Substitutions in a nanobody against an XRE family regulator

The target is an XRE family transcriptional regulator from Eubacteriales: MITIKANLLKGKRALNGLTQKNIAEMIGVSEKTYNHKEAGKIKFKVDEIILLSSVFNLNISEINKIFFNNKLPNV

The starting nanobody is: EVQLVESGGGLVQPGGSLTLSCAASGFTLSDFRVAWYRQAPGKKRELVAYINTNSYAQYMKSVKGRFTISRDNAKNSVYLQMNSLRAEDTAVYYCAAKSARGPFDYWGQGTLVTVSS

Modelled complex:
Amino acid sequence: MITIKANLLKGKRALNGLTQKNIAEMIGVSEKTYNHKEAGKIKFKVDEIILLSSVFNLNISEINKIFFNNKLPNV
Amino acid sequence: EVQLVESGGGLVQPGGSLTLSCAASGFTLSDFRVAWYRQAPGKKRELVAYINTNSYAQYMKSVKGRFTISRDNAKNSVYLQMNSLRAEDTAVYYCAAKSARGPFDYWGQGTLVTVSS
Repeated sequence: MITIKANLLKGKRALNGLTQKNIAEMIGVSEKTYNHKEAGKIKFKVDEIILLSSVFNLNISEINKIFFNNKLPNV
Repeated sequence: EVQLVESGGGLVQPGGSLTLSCAASGFTLSDFRVAWYRQAPGKKRELVAYINTNSYAQYMKSVKGRFTISRDNAKNSVYLQMNSLRAEDTAVYYCAAKSARGPFDYWGQGTLVTVSS
């Protein structure tokens, strides 16, 4: 089970000036559901990871670290 | 001097279109993510649309499919194309530039959009 880096994700959202409500609307979930996803209680879907990576302008190293605990191969 | 200036607001009938502009001076807007917010009378200011430094755009549900945010780095500007306008789109529209490296926010003074018969 790969656990996301919740504090890094929260930090990226805050640096982008976006609230949990803003992101929840972007990915089509309730604010409560996003709160649980950001805290690592509920898994992100692949499409959600792609969207957040684009919104936060993450490079592949950051995506691997935040969402995959640096376990993606050849990165 | 650092400024963001919105323009293009006005009175328009329902179903009409407007293009808002947000022009930056004193700093390079391409280094900033930009958002449009709006505030209707008696309401809280709300996010409308967002564009990152690589021109990836996202929209709030209420405007998705009707509004388009775009960036023109050569003109140091961001635009909001508003189509199929409705009365509920009536608000003062603000652009804001948010730095990725710090807590700095730059805000324009706003431009009024009125959608009325």

The site is largely helical, including target Asn16, Asn22, Glu25, Met26, Ser54 and Val55, with Gly17, Leu18 and Asn57 in loops. Numbering runs sequentially along each chain, not by an antibody scheme. All structures and outcomes here come from computation, not from experiment. Each trial alters the working design, the best so far, and only favored substitutions carry forward.

What does Tyr50→Trp + Lys98→Ala do? In the binder's CDR2, Tyr50 hydrogen-bonds to target Asn16 and the Val55 backbone and rests against Leu18 and Val55. In CDR3, Lys98 touches target Gly17.

Prediction: The calculation disfavors the pair. No reliable binding arrangement emerges, so contacts cannot explain the result.

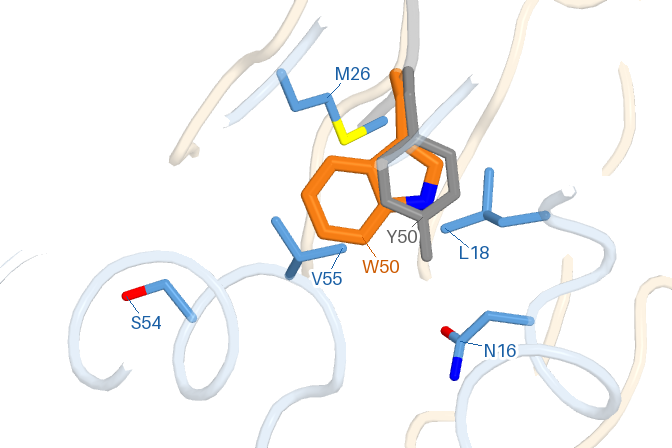
Tyr50→Trp is shown with the old side chain gray, the new one orange, and target residues including Asn16, Leu18 and Val55 blue. These views use one predicted model apiece and draw its polar contacts as dashes; a bond that most other predictions lack is treated as absent in the text.

How does Tyr56→Phe + Ala100→Thr fare? CDR2's Tyr56 lies against target Ser54 and Val55, while CDR3's Ala100 grazes target Leu15.

Prediction: It is expected to diminish binding. Phe56 keeps both contacts, Thr100 has no lasting partner, and binder Tyr37 gains a hydrogen bond to the target's Gly17 backbone. The cause is unclear.

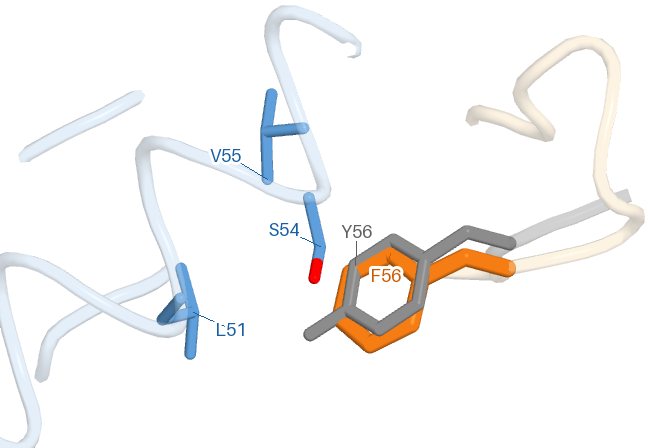
Tyr56→Phe appears beside target Leu51, Ser54 and Val55.

What if Tyr56→Arg alone replaces the ring lying on target Ser54 and Val55?

Prediction: The calculation strongly disfavors it and cannot place the binder with confidence. A charge may be ill suited to this partly nonpolar patch.

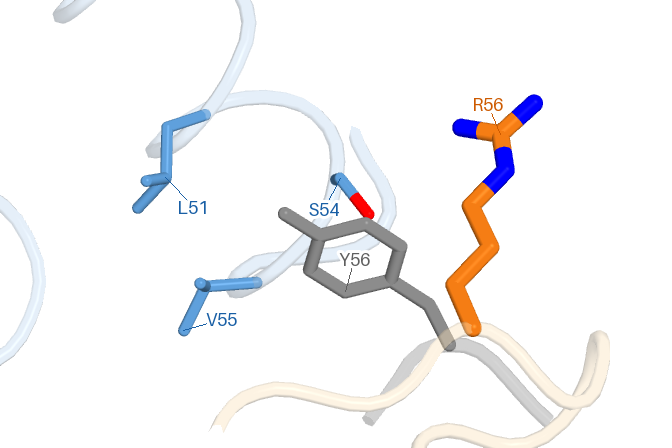
Tyr56→Arg is drawn with target Leu51, Ser54 and Val55.

What comes of Thr53→Ser + Gln58→Arg in CDR2? Thr53 hydrogen-bonds to target Asn57, and Gln58 touches target Met26.

Prediction: Binding is predicted to diminish. Ser53 keeps its bond, and Arg58 adds contact with target Leu51 and a bond to the Met26 backbone. Binder Asn52 replaces Asn54 as a partner of target Asn57. These contacts offer no clear explanation.

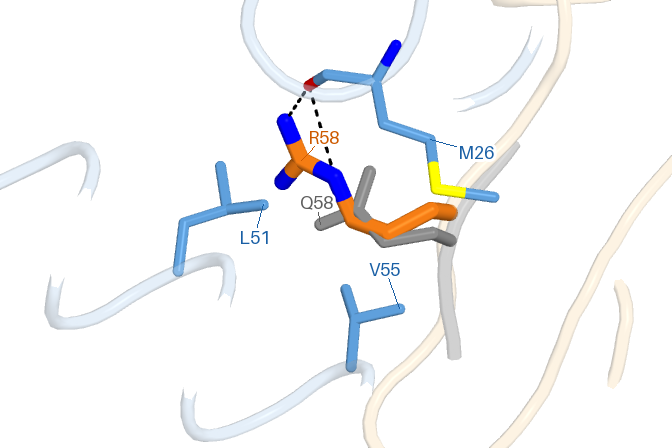
Gln58→Arg appears with target Met26, Leu51 and Val55.

How does CDR3 respond to Lys98→Arg + Pro103→Leu? Lys98 touches target Gly17, while Pro103 has no consistent contact.

Prediction: The pair is favored by the calculation and enters the working design. Arg98 lies against both Asn16 and Gly17 of the target, and Leu103 remains unengaged. Arginine's broad end may cover this surface better, though either substitution could contribute.

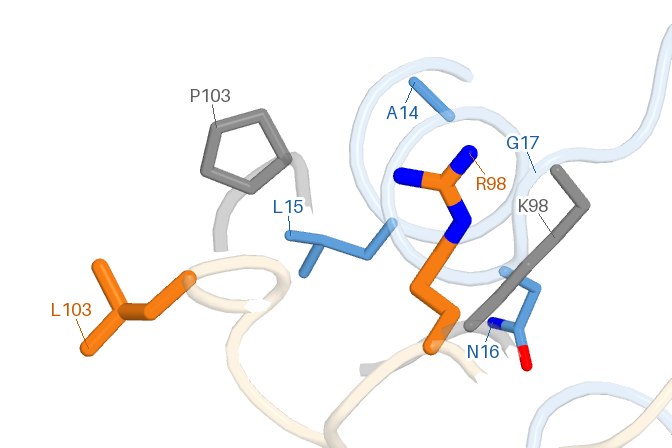
Lys98→Arg + Pro103→Leu is shown with target Ala14 through Gly17.

What about Tyr50→Lys + Asn54→Phe? Tyr50 engages target Asn16, Leu18 and Val55, and CDR2's Asn54 hydrogen-bonds to target Asn57.

Prediction: Computed binding diminishes greatly, and the binder's placement is uncertain. Losing aromatic packing and hydrogen-bonding groups together is a plausible cause.

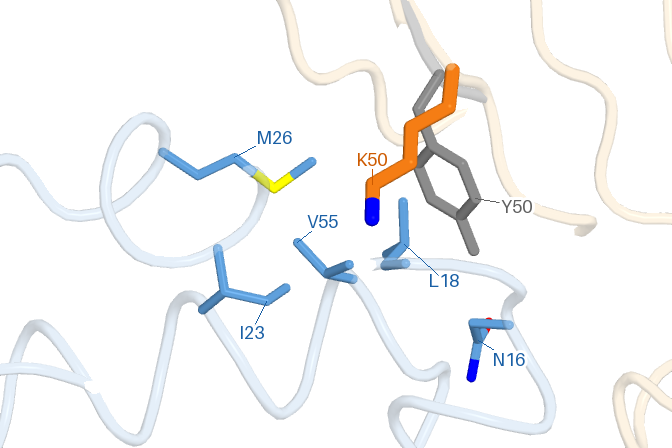
Tyr50→Lys is overlaid on the earlier pose near target Asn16, Leu18 and Val55.

What follows from Asn54→Gly + Gly102→Val? Asn54 bonds to target Asn57, and CDR3's Gly102 brushes target Leu15.

Prediction: The calculation strongly disfavors this trial. Gly54 loses contact, and Val102 still only brushes Leu15. Binder Leu103 gains packing, but Met60 leaves target Asn22 and Arg98 leaves target Asn16. Adding one glycine and removing another may reshape both loops.

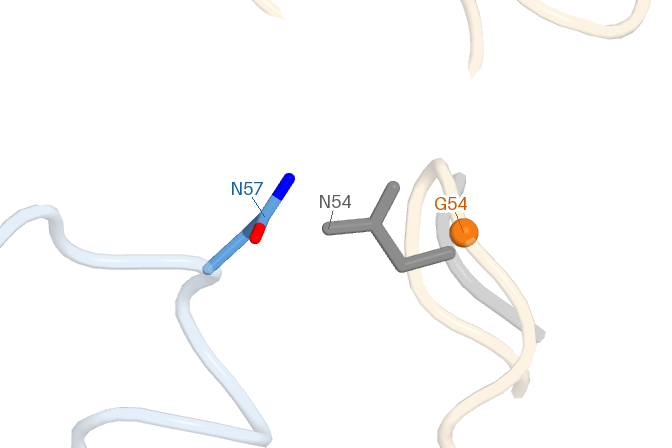
Asn54→Gly is drawn beside target Asn57.

What does Arg33→Tyr do in CDR1? Arg33 rests on target Asn16 and hydrogen-bonds to it and to the Leu15 backbone.

Prediction: It is expected to diminish binding sharply. Tyr33 still touches Asn16 but trades both bonds for one to the target's Phe56 backbone. The rigid ring probably cannot supply the same polar contacts.

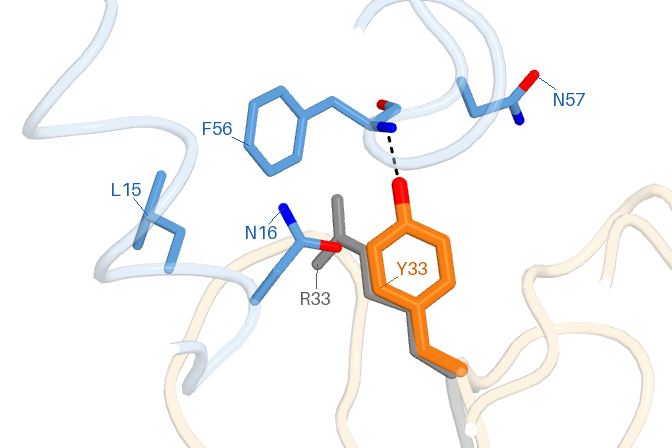
Arg33→Tyr appears among target Leu15, Asn16, Phe56 and Asn57.

How does Asn52→Pro + Arg98→Leu fare? CDR2's Asn52 hydrogen-bonds to the target's Ser54 backbone, and Arg98 covers target Asn16 and Gly17.

Prediction: The pair is disfavored by the calculation. Pro52 only skims Ser54, and Leu98 loses Gly17. The binder shifts, and its Tyr50 no longer bonds to target Asn16. Proline cannot donate a hydrogen bond, which may contribute.

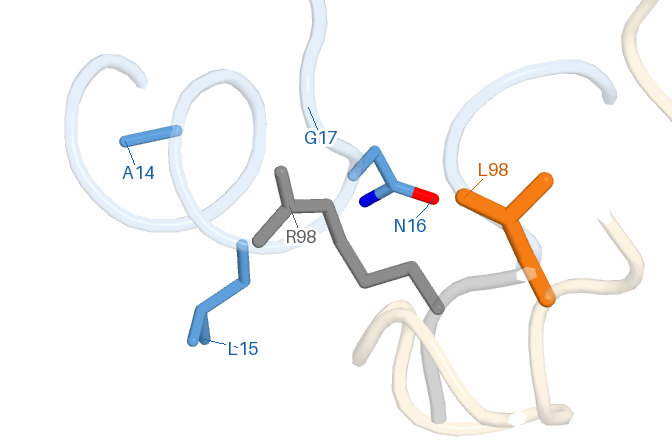
Arg98→Leu is shown with target Ala14 through Gly17.

What happens with Arg33→Asn + Asp105→Glu? Arg33 bonds to target Asn16 and the Leu15 backbone, while CDR3's Asp105 has no regular partner.

Prediction: The pair is expected to boost binding and is kept. Asn33 hydrogen-bonds to both Asn16 and Asn57 of the target, while Glu105 makes no lasting contact. A short amide bridging two asparagines is a likely benefit, although its effect is not isolated.

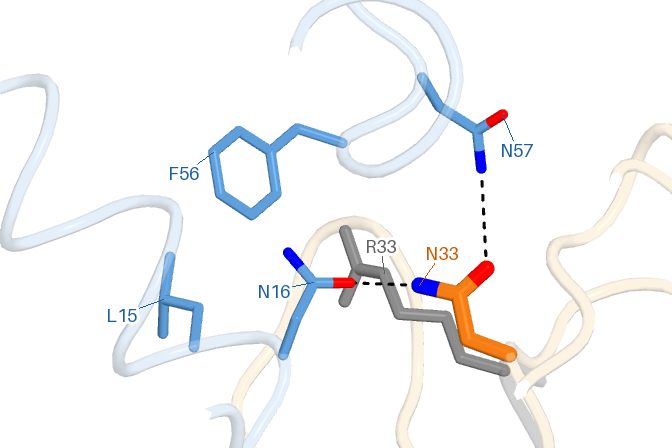
Arg33→Asn is drawn with target Leu15, Asn16, Phe56 and Asn57.

What if Asn33→Arg + Arg98→Lys restores two starting residues? Asn33 links target Asn16 and Asn57, and Arg98 touches target Asn16 and Gly17.

Prediction: The calculation disfavors the reversal. Arg33 regains the target's Leu15 backbone but lacks the Asn57 bond, and Lys98 touches only Gly17. Since binder Leu103 and Glu105 remain, at least one of the reverted positions appears to matter.

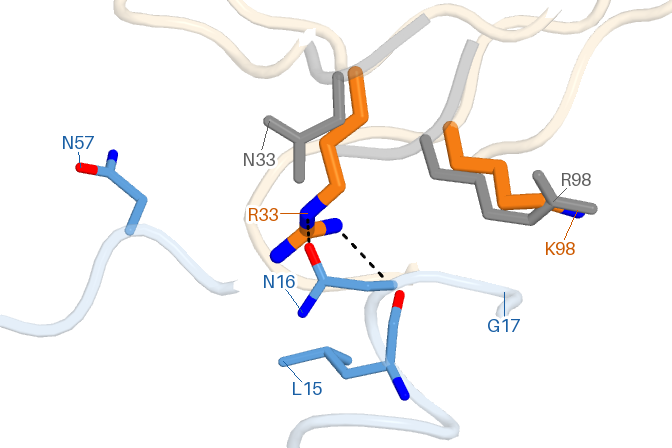
Asn33→Arg + Arg98→Lys appears with target Leu15, Asn16, Gly17 and Asn57.

How does Tyr56→Leu fare, given the ring's contacts with target Ser54 and Val55?

Prediction: Modelled binding gets a boost, and Leu56 joins the working design. It settles against target Leu51, while binder Tyr50 gains target Met26 and Ala100 gains target Asn57. Binder Arg101 also nears the like-charged target Lys12. A compact hydrophobic side chain may let the surfaces fit more closely.

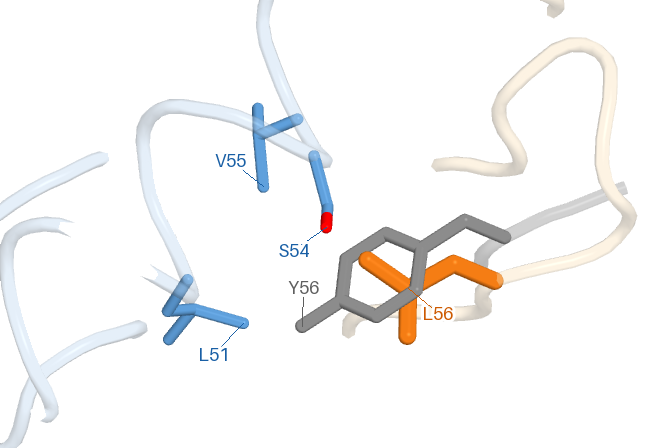
Tyr56→Leu is shown beside target Leu51, Ser54 and Val55.

What comes of Asn52→Gly + Arg98→Glu? Asn52 bonds to the target's Ser54 backbone, and Arg98 lies on target Asn16 and Gly17.

Prediction: The calculation strongly disfavors the pair and yields no dependable arrangement. Removing the amide or reversing the charge could be responsible.

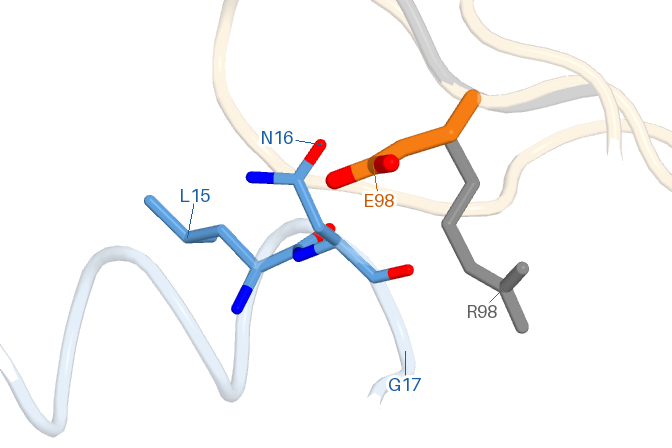
Arg98→Glu is overlaid on the earlier pose beside target Leu15, Asn16 and Gly17.

What about Asn33→Trp + Arg101→Gly? Asn33 bridges target Asn16 and Asn57. CDR3's Arg101, near target Lys12, forms a salt bridge with Glu62 and bonds to the Asn57 backbone.

Prediction: Binding is expected to diminish greatly, with no trustworthy placement. Tryptophan may crowd the asparagines, and glycine cannot form the salt bridge.

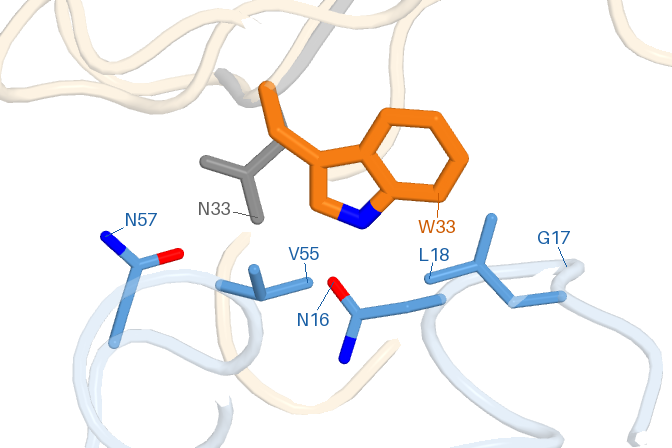
Asn33→Trp is overlaid on the earlier pose near target Asn16, Val55 and Asn57.

What does Asn33→Gly + Gln58→Leu do? Asn33 bonds to those two asparagines, and Gln58 now touches target Met26 and Leu51.

Prediction: It is heavily disfavored by the calculation. Gly33 loses both bonds, Leu58 trades Leu51 for target Val55, and binder Tyr50 loses packing against Met26 and Val55. The missing bridge and looser packing may both count.

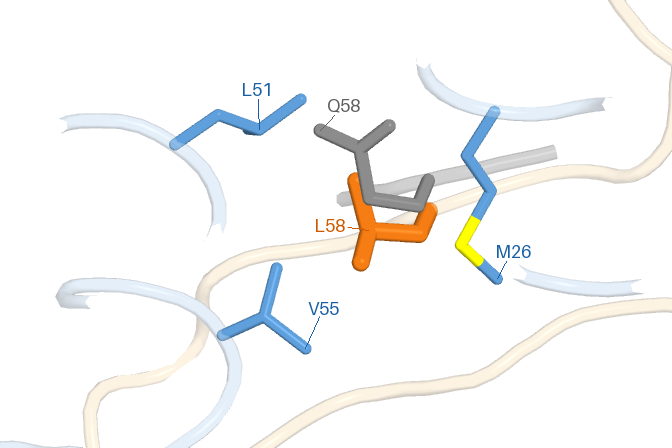
Gln58→Leu appears with target Met26, Leu51 and Val55.

What if Thr53→Arg replaces a hydrogen-bond partner of target Asn57?

Prediction: Computed binding diminishes steeply. Arg53 touches Asn57 without bonding, and binder Ala100 and Arg101 lose their contacts with it too. The long side chain probably disturbs this cluster.

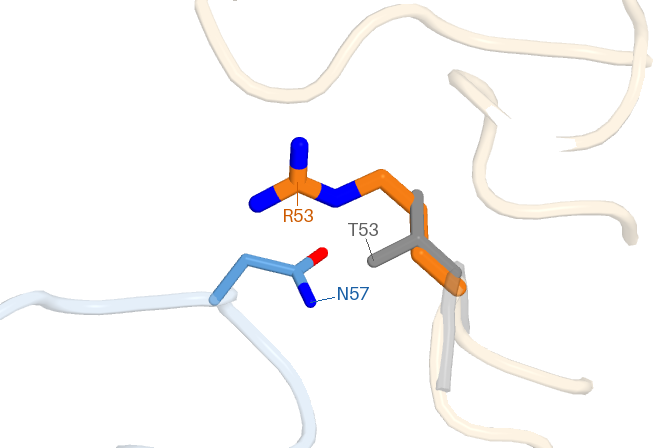
Thr53→Arg is drawn beside target Asn57.

How does Asn33→Arg + Arg101→Tyr fare? Asn33 bonds to target Asn16 and Asn57, and Arg101 engages target Glu62 and the Asn57 backbone.

Prediction: The calculation strongly disfavors it. Arg33 bonds to target Asn16 and the Phe56 backbone, while Tyr101 merely grazes target Lys12 and Leu15. Losing the salt bridge and the bonds to Asn57 is the likely cost.

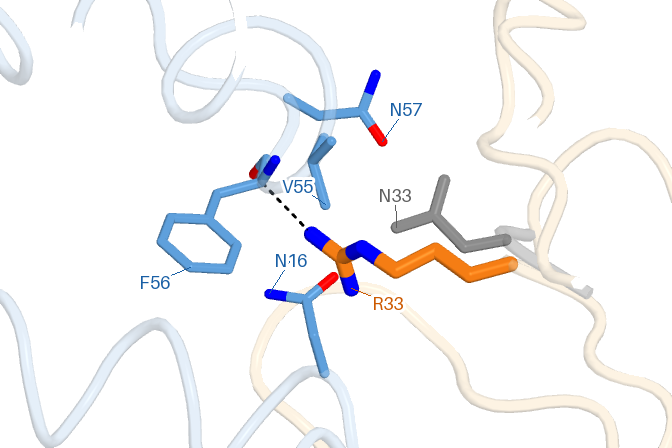
Asn33→Arg is shown with target Asn16, Val55, Phe56 and Asn57.

What does Arg101→Leu do alone, where arginine meets target Glu62 and Asn57 near Lys12?

Prediction: Binding is predicted to diminish greatly. Leu101 only brushes target Leu15. This suggests that arginine's salt bridge and backbone bond outweigh any repulsion from Lys12.

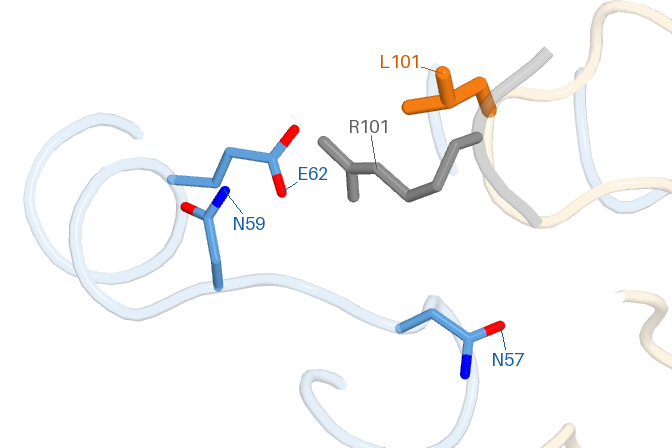
Arg101→Leu appears with target Asn57, Asn59 and Glu62.

What happens with Thr53→Ala + Leu56→Thr? Thr53 bonds to target Asn57, and Leu56 rests on target Leu51.

Prediction: The pair is strongly disfavored by the calculation. Ala53 and Thr56 scarcely reach target Asn57 and Ser54, respectively. Binder Asn52 gains a bond to Ser54, but Arg101 loses its bond to Asn57. The smaller side chains may leave both patches poorly engaged.

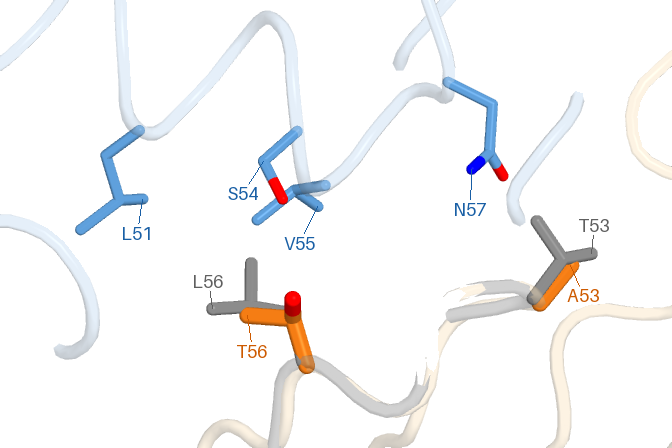
Thr53→Ala + Leu56→Thr is drawn with target Leu51, Ser54, Val55 and Asn57.

The best design, strongly favored over the start by the calculation, carries Arg33→Asn + Tyr56→Leu + Lys98→Arg + Pro103→Leu + Asp105→Glu: EVQLVESGGGLVQPGGSLTLSCAASGFTLSDFNVAWYRQAPGKKRELVAYINTNSLAQYMKSVKGRFTISRDNAKNSVYLQMNSLRAEDTAVYYCAARSARGLFEYWGQGTLVTVSS

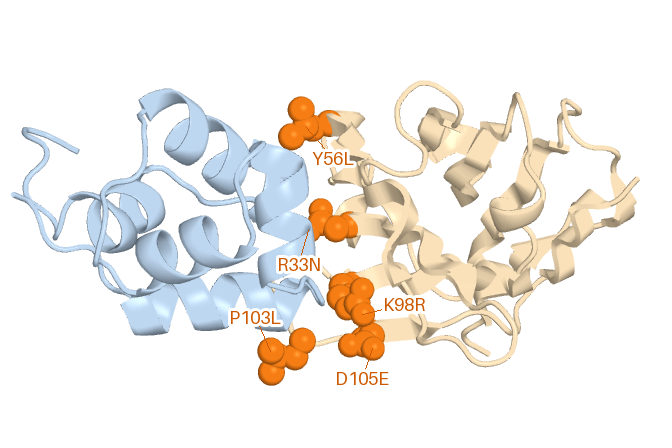
The final complex shows the target in pale blue and the binder in pale orange, with substituted side chains as orange spheres.

The predictions favor a polar network around target Asn16 and Asn57: a short amide at binder position 33, threonine's hydroxyl at 53, and arginine at 101, which also reaches target Glu62. Beside it, they favor compact, hydrophobic Leu56 against target Leu51. Paired substitutions give less direct support for keeping binder Tyr50 on target Asn16, Leu18 and Val55, Asn52 on the Ser54 backbone, Gln58 on Met26, and Arg98 over Asn16 and Gly17. Binder positions 103 and 105 have no demonstrated role.

The predictions argue against aromatic bulk at binder position 33, arginine at 53 or 56, and losing the charge at 101. Extra contacts alone are a poor guide, since several disfavored variants gain some.